Side-chain replacements in a minibinder designed against ribosomal protein uS15

The target was uS15 of Methylorubrum extorquens, a protein of the small ribosomal subunit, and the binder was a helical miniprotein of 79 residues.

Target sequence: MSITAERKTALIKDYAKGNKDTGSPEVQIAILTERITNLTAHFKTHGKDNHSRRGLLKLVSQRRSLLDYLKRKEEARYRTLIERLGIRR

Starting binder sequence: MSEEVRRILAEFDRLIRELEGVRYTPENREAIRDARMDLLINRQTLRNYGEFFSPEQIRAMRERLDRLRAIVERLMREQ

Here is the predicted structure of the unmutated complex.
Amino acid sequence: MSITAERKTALIKDYAKGNKDTGSPEVQIAILTERITNLTAHFKTHGKDNHSRRGLLKLVSQRRSLLDYLKRKEEARYRTLIERLGIRR
Amino acid sequence: MSEEVRRILAEFDRLIRELEGVRYTPENREAIRDARMDLLINRQTLRNYGEFFSPEQIRAMRERLDRLRAIVERLMREQ
Repeated sequence: MSITAERKTALIKDYAKGNKDTGSPEVQIAILTERITNLTAHFKTHGKDNHSRRGLLKLVSQRRSLLDYLKRKEEARYRTLIERLGIRR
Repeated sequence: MSEEVRRILAEFDRLIRELEGVRYTPENREAIRDARMDLLINRQTLRNYGEFFSPEQIRAMRERLDRLRAIVERLMREQ
């Protein structure tokens, strides 16, 4: 399930950084989190969709990889991000 | 897509290819993995979302690219 250009702009504004840090992990994780939320809500109303289920698992795996990277490189940024996005440990 | 963004993306691609040629050792394995992830994450973010970036955010990408270039060159020398 895609997100709108307006929503992408808002997420990028909120999570992208300038100057010496791009904020790229934060931007990607925030967008993935929104997509996961939207797709999870889709399952609650549209039942069994095996294609979308594989898509959800892919998004969750991608987010986990980025979260693991961020935690390894910048634990303080990781902790701030998971609290801000409501992601369980 | 602006010409500056295209040039930055081409540089990310070049560095990713160069890093693929660096031989893993126990001492450099973590550094290679981290550099590769940093390159891939930033390239993907710029490619997919760069049309929404301000000029300052584009400059941040260029500065990050320059730091990653130095890391890849160091890894190539030390293998």

The site comprised a target loop, Gly18 to Ser24, and the neighbouring helices, which presented nonpolar surfaces around Ile12 and Val27 and around Leu66 and Tyr69. Binder helix 2 lay across these surfaces, while helix 3 faced the loop. All structures and effects on binding described here were computational predictions, presumably reasonable but never measured. Each variant was made from the running best, initially the starting design.

1. Arginine 33 to aspartate and tyrosine 49 to lysine, in binder helix 2, were predicted to weaken binding greatly. Arg33 had sat near the like charge of target Arg72, and Tyr49 had packed against target Ile12 and Ile31. The variant could not be placed reliably, perhaps because a charge on that nonpolar patch outweighed any relief of repulsion.

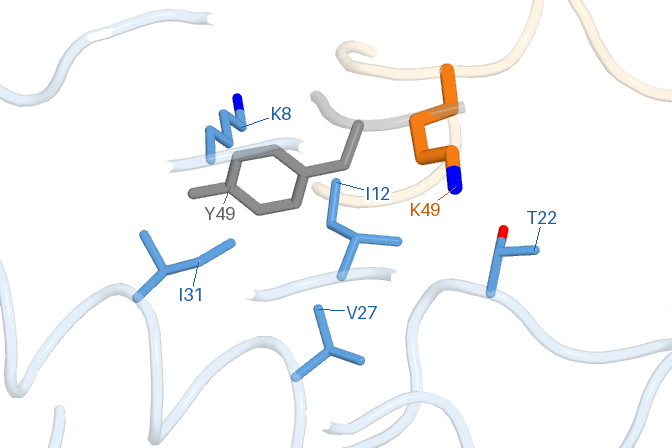
Tyrosine 49 to lysine, with the old side chain gray, the new one orange, and target residues including Ile12, Val27 and Ile31 blue. Here and below, any dashes link polar atoms that lie close in one sampled model; the text goes by what most predictions agree on, which may be fewer bonds.

2. Once glutamate 30 was changed to phenylalanine and phenylalanine 53 to tryptophan, the modelled interaction was severely undermined. Binder Glu30 had only grazed target Arg72, while Phe53, in the loop after helix 2, had rested on target Ile12. No dependable complex emerged, which these modest contacts did not readily explain.

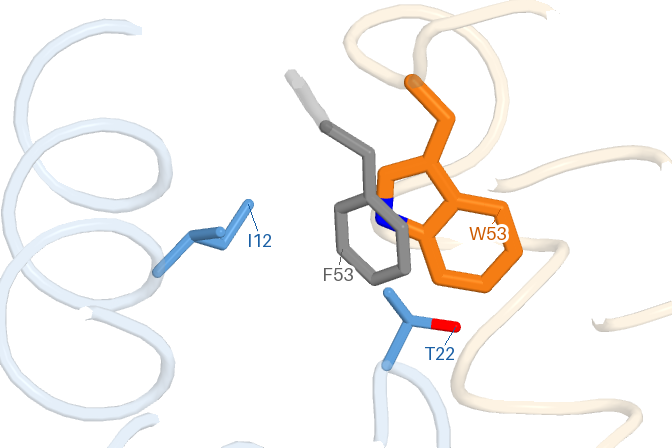
Phenylalanine 53 to tryptophan, beside target Ile12 and Thr22.

3. The variant combining threonine 45 to alanine, asparagine 48 to glutamine, tyrosine 49 to methionine and glutamine 57 to arginine was expected to bind far more tightly, and became the running best. In helix 2, Ala45 packed against target Gly23, where threonine had touched Ser24 and Val27 and hydrogen-bonded to Gln28. Position 48, previously unengaged, bonded through its backbone to target Lys8, and Met49 kept target Ile12 while exchanging Ile31 for Val27. In helix 3, position 57 left target Ala16 to lie against Asn19 and hydrogen-bond to Ser24 and the Asp21 backbone. The binder also shifted, its Asp38 bonding to target Tyr69 and its Asn42 trading target Ser24 for the Gly23 backbone. A smaller residue at 45 and a long donor at 57 may have suited the loop, although no replacement was tested alone.

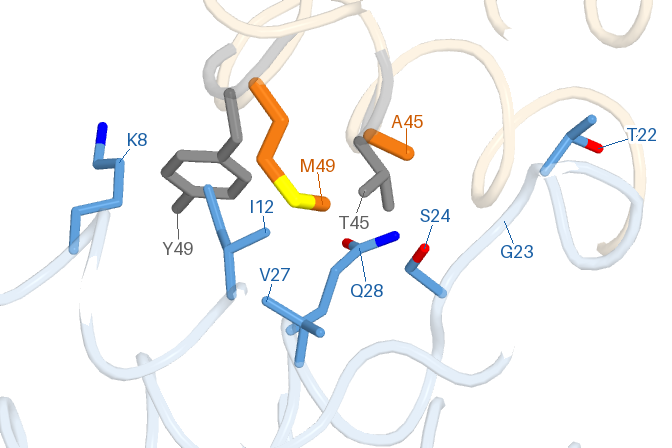
Tyrosine 49 to methionine and threonine 45 to alanine, with target Ile12, Gly23, Ser24, Val27 and Gln28.

4. In this binder, aspartate 38 to alanine with leucine 46 to isoleucine sharply reduced predicted binding. Within helix 2, Leu46 had made no lasting target contact, whereas Asp38 had hydrogen-bonded to target Tyr69. Removal of the carboxylate therefore seemed the likelier reason that no clear binding mode remained.

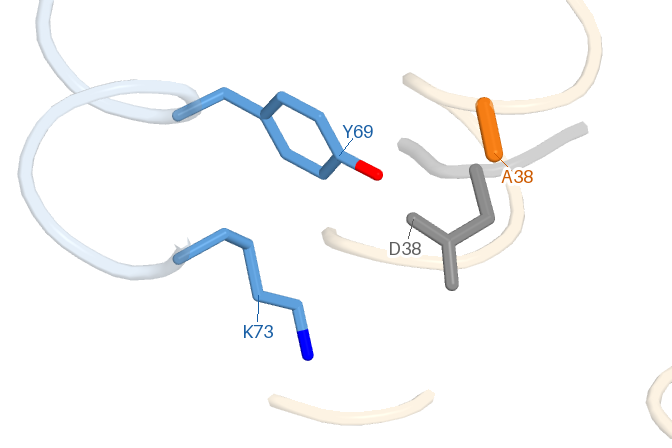
Aspartate 38 to alanine, near target Tyr69 and Lys73.

5. Glutamine 44 to asparagine in helix 2 and arginine 67 to glutamate in helix 3 were predicted to strengthen binding, and both were carried forward. The shorter Asn44 largely withdrew from target Gln28, which gained a hydrogen bond from binder Gln48, and binder Phe52 gained contact with target Ala5. Position 67 had no steady partner before or after. Shortening residue 44 may have made room for Gln48, though an effect of the charge reversal could not be excluded.

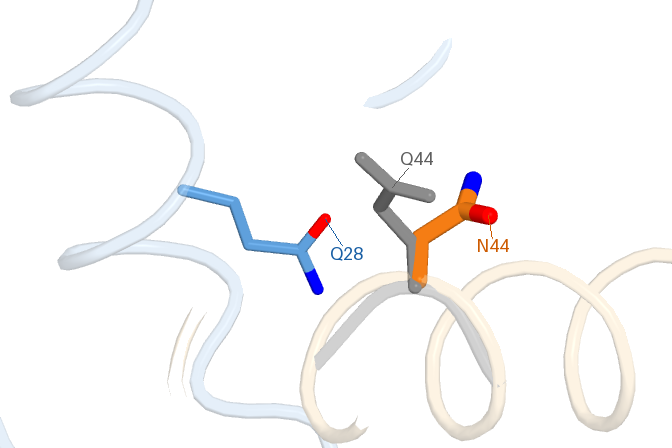
Glutamine 44 to asparagine, beside target Gln28.

6. With asparagine 42 changed to lysine and methionine 61 to glutamine, the computed interaction was much weaker. Asn42 in helix 2 had hydrogen-bonded to target Thr22 and the Gly23 backbone, and Met61 in helix 3 had covered the same threonine. The binder found no settled position, possibly because lysine was too long for those bonds and glutamine too polar for that packing.

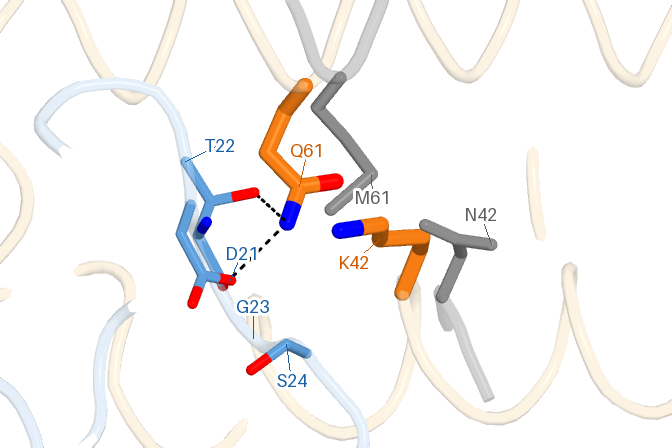
Asparagine 42 to lysine and methionine 61 to glutamine, along target Asp21 to Ser24.

7. The arginine 57 to histidine and arginine 64 to isoleucine variant was expected to bind far less tightly than the running best. Binder Arg57 had hydrogen-bonded to target Ser24 and the Thr22 backbone, while Arg64 had merely brushed that threonine. Placement became uncertain, plausibly because histidine lacked arginine's reach.

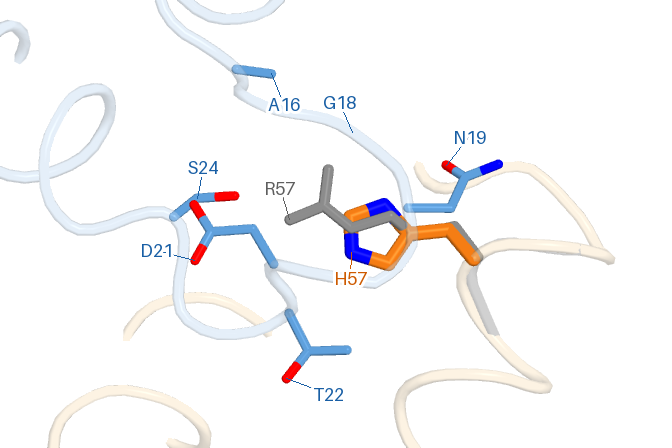
Arginine 57 to histidine, laid onto the earlier design's pose, with target Asn19, Asp21, Thr22 and Ser24.

8. Isoleucine 41 to valine together with methionine 61 to phenylalanine boosted predicted binding, giving a new running best. Val41 preserved the packing against target Gly23, Leu66 and Tyr69 and its own backbone's bond to target Gln28, while Phe61 took over the contact with target Thr22. Binder Asp38 gained a salt bridge to target Lys73 and binder Met49 reached target Lys8, although binder Asn42 lost its packing against Thr22 of the target. Since both replaced positions kept their partners, the benefit may have come from subtly better seating.

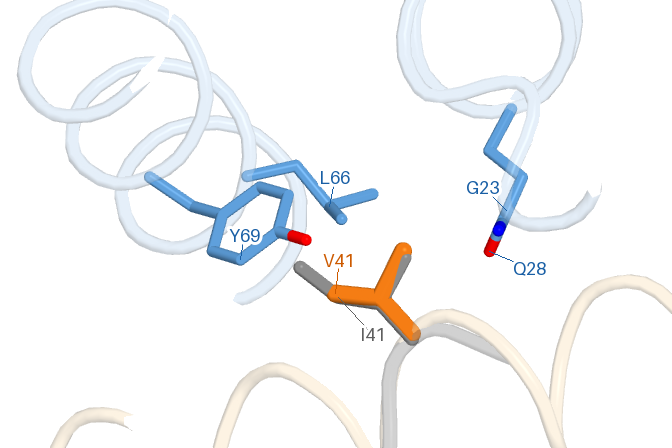
Isoleucine 41 to valine, among target Gly23, Gln28, Leu66 and Tyr69.

9. Asparagine 42 to tyrosine and phenylalanine 61 to tyrosine in the binder were predicted to weaken binding severely. Both original residues had met target Thr22, with Asn42 also bonding to the target backbone at Gly23. No credible arrangement was found, suggesting that a ring at 42 or an added hydroxyl at 61 fitted poorly against the loop.

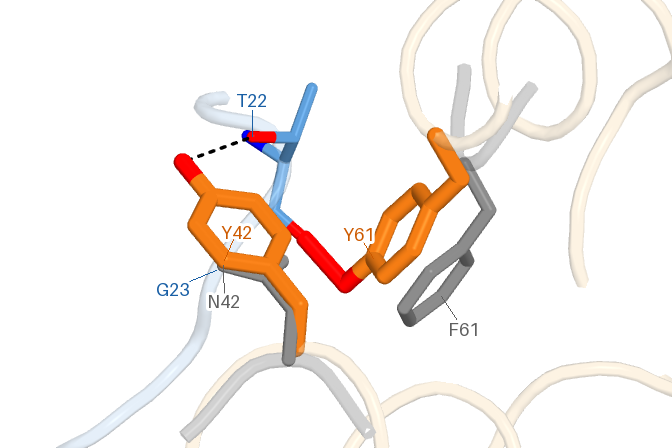
Asparagine 42 to tyrosine and phenylalanine 61 to tyrosine, with target Thr22 and Gly23.

10. Once phenylalanine 52 was changed to isoleucine and arginine 64 to leucine, the modelled interaction was greatly undermined. Ile52, at the end of helix 2, retained target Ala5, Lys8 and Ile12 and added Thr9, while position 64 remained marginal. Binder Val41, Met49 and Arg57 lost packing against target Gly23, Lys8 and Thr22, respectively. These scattered losses hinted at a looser fit but did not fully explain so large a decline.

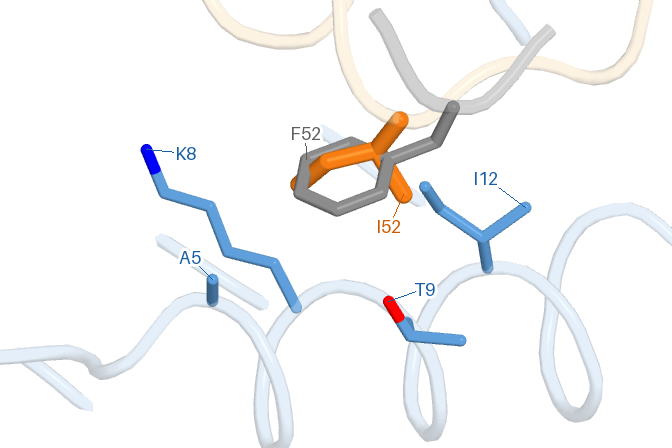
Phenylalanine 52 to isoleucine, with target Ala5, Lys8, Thr9 and Ile12.

11. The valine 41 to tryptophan and phenylalanine 61 to histidine variant was expected to bind much less tightly. It had no well-defined position on the target. The indole was probably too large for the space valine had occupied between target Gly23, Leu66 and Tyr69, and histidine offered target Thr22 a more polar surface than phenylalanine had.

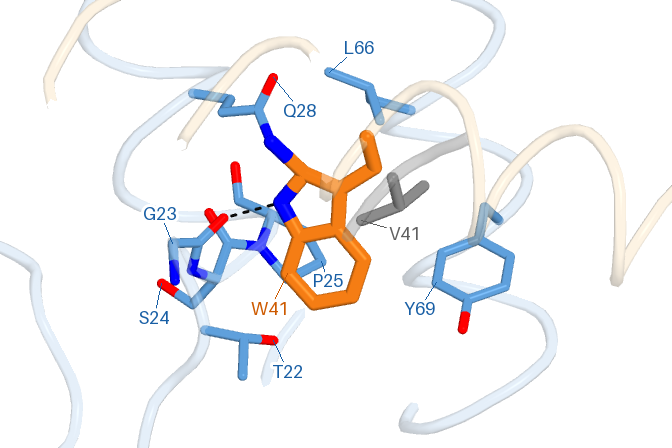
Valine 41 to tryptophan, among target Gly23, Pro25, Gln28, Leu66 and Tyr69.

12. In this binder, glutamine 48 to serine with alanine 60 to isoleucine greatly reduced computed binding. Ser48 lost the hydrogen bonds to target Lys8 and Gln28. Ile60 in helix 3 packed against target Thr22, which alanine had scarcely reached, but binder Arg57 lost its packing on the loop and binder Glu63 its salt bridge to target Lys20. Serine may have been too short, and isoleucine may have displaced its neighbours.

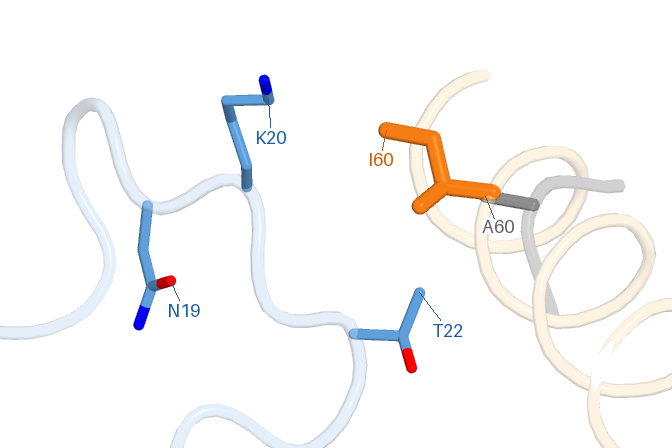
Alanine 60 to isoleucine, near target Asn19, Lys20 and Thr22.

13. Alanine 45 to proline and glutamine 48 to glutamate, both in helix 2, were predicted to weaken binding greatly. Pro45 kept target Gly23 and added Gln28, but Glu48 lost glutamine's hydrogen bonds and only skimmed target Lys8 and Arg35. Binder Val41 also parted from target Leu66. Proline tends to distort helices and glutamate lacks an amide donor, so either could have been responsible.

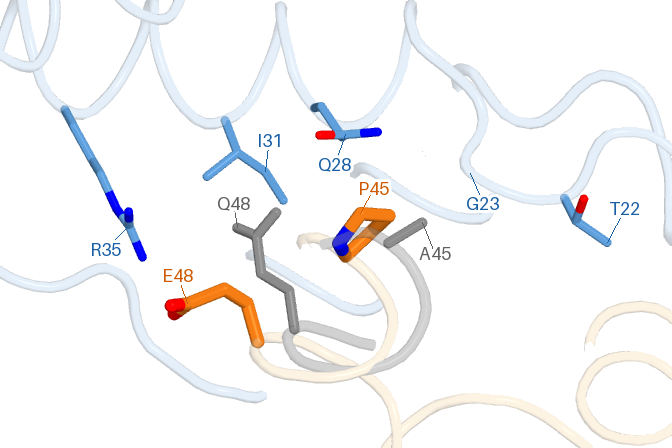
Alanine 45 to proline and glutamine 48 to glutamate, with target Gly23, Gln28, Ile31 and Arg35.

14. Once aspartate 34 to alanine, methionine 37 to tyrosine, glutamine 48 to phenylalanine and alanine 60 to leucine were introduced, the predicted interaction deteriorated severely. No trustworthy complex remained. The replacements removed Asp34's salt bridge to target Arg72 and Gln48's amide beside target Gln28, and added bulk at 37 and 60, facing target Tyr69 and Thr22. Their contributions could not be separated.

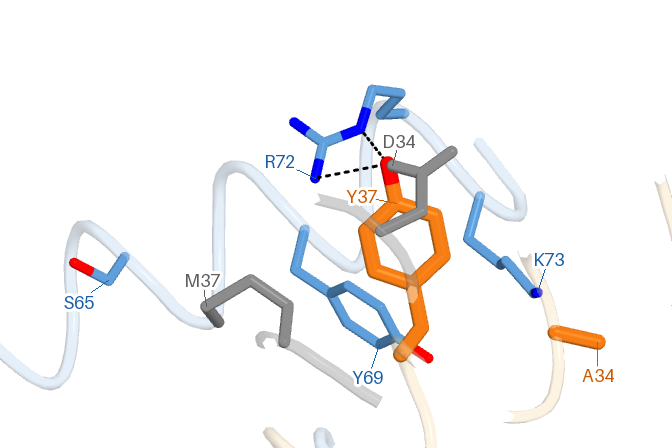
Methionine 37 to tyrosine and aspartate 34 to alanine, with target Ser65, Tyr69, Arg72 and Lys73.

15. The alanine 45 to serine and arginine 57 to lysine variant was expected to bind about as well as the running best, and was not adopted. Ser45 stayed against target Gly23 and added hydrogen bonds to the backbone there and at Thr22. Lys57 remained on target Asn19 but bonded to the Gly18 backbone in place of Asp21, Thr22 and Ser24. Both conservative replacements may have been tolerated, or a gain at one may have offset a loss at the other.

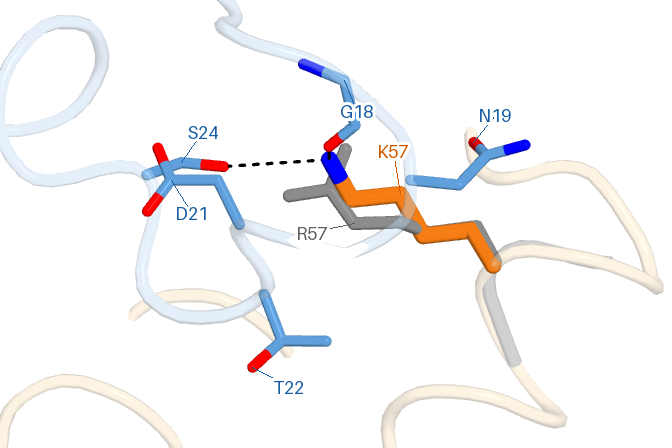
Arginine 57 to lysine, with target Gly18, Asn19, Asp21, Thr22 and Ser24.

16. Glutamine 48 to asparagine with arginine 57 to glutamate sharply reduced predicted binding. The binder's orientation was left unresolved. Asparagine probably fell short of target Gln28, having made no steady contact in the starting design either. Glutamate could not donate arginine's hydrogen bonds to the loop and may have been repelled by target Asp21.

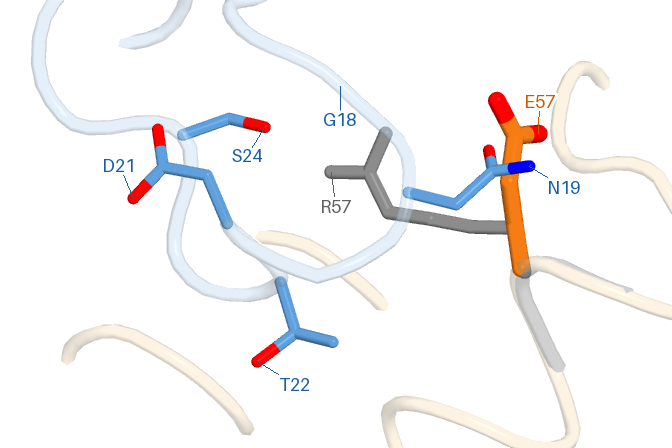
Arginine 57 to glutamate, overlaid on the earlier design's pose, with target Asn19, Asp21, Thr22 and Ser24.

17. Methionine 37 to isoleucine in helix 2 and arginine 57 to asparagine in helix 3 were computed to weaken binding greatly. No convincing placement resulted. Branched isoleucine may have fitted target Tyr69 less well than flexible methionine, and a short, neutral asparagine was unlikely to span the target loop from Asn19 to Ser24 as arginine had.

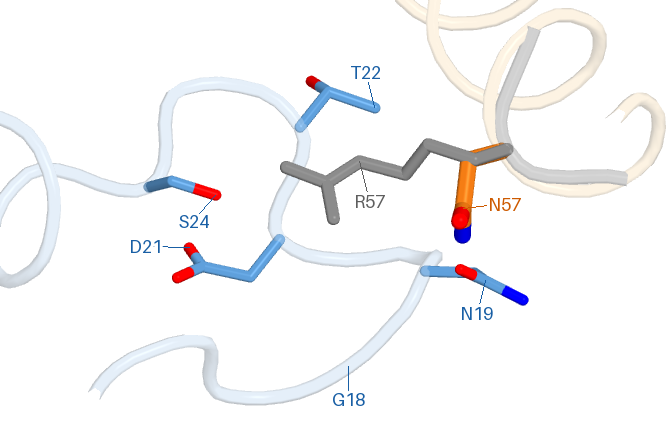
Arginine 57 to asparagine, superimposed on the earlier design's pose, with target Asn19, Asp21, Thr22 and Ser24.

18. With valine 41 changed to phenylalanine and phenylalanine 52 to methionine, the modelled interaction was heavily undermined. The binder could not be positioned with any certainty. Like tryptophan, phenylalanine at 41 may have crowded target Gly23, Leu66 and Tyr69, while methionine lacked the broad ring that had covered target Ala5, Lys8 and Ile12.

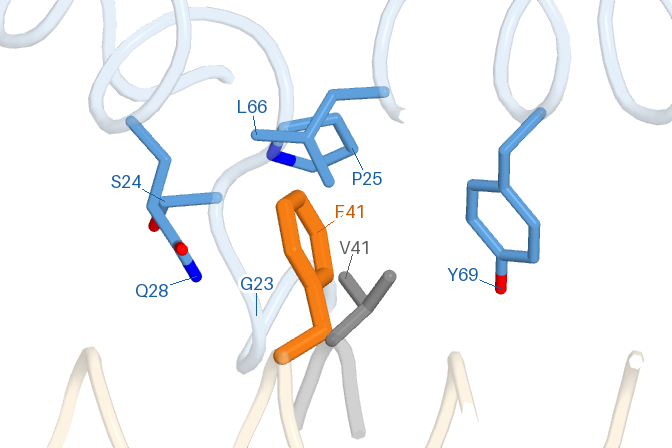
Valine 41 to phenylalanine, among target Gly23, Pro25, Gln28, Leu66 and Tyr69.

The best design overall was variant 8, which also carried the replacements of variants 3 and 5. Its interface was modelled with confidence, and it was predicted to bind far better than the starting design.

Final binder sequence: MSEEVRRILAEFDRLIRELEGVRYTPENREAIRDARMDLLVNRNALRQMGEFFSPERIRAFRERLDELRAIVERLMREQ

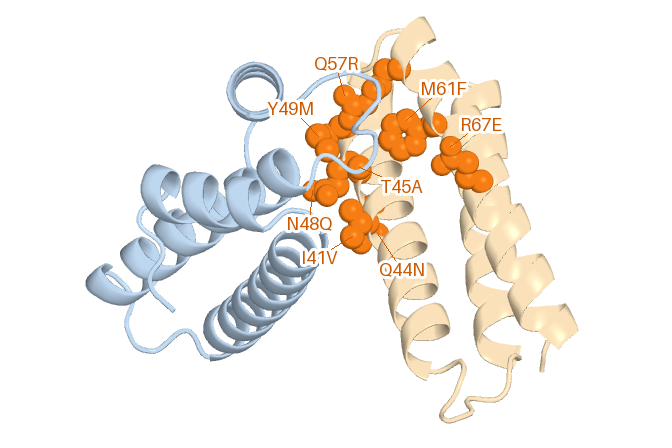
The whole final complex, with the target pale blue, the binder pale orange, and side chains that differ from the start as orange spheres.

Because replacements were always made in combination, the preferences of single positions remained inferences. On the target's helices, the predictions favored nonpolar packing from helix 2: methionine at 37 against target Tyr69, a compact aliphatic residue at 41 beside target Leu66, and methionine at 49 and phenylalanine at 52 around target Ile12. These were supported by aspartates at 34 and 38 facing target Arg72 and Lys73, and by glutamine at 48 reaching target Gln28 alongside a shorter asparagine at 44.

At the target loop, the predictions favored a binder with asparagine at 42 for close hydrogen bonding, a small alanine or serine at 45, a long, positively charged donor at 57 and nonpolar phenylalanine at 61, with Glu56 and Glu63 engaging target Asn19 and Lys20. They disfavored variants with aromatic bulk at 41, large residues at 42 or 60, proline at 45, lysine at 49, short or acidic residues at 57, polar groups at 61 or aliphatic residues at 64, as well as those that gave up the binder's Asp38, Gln48 or Phe52.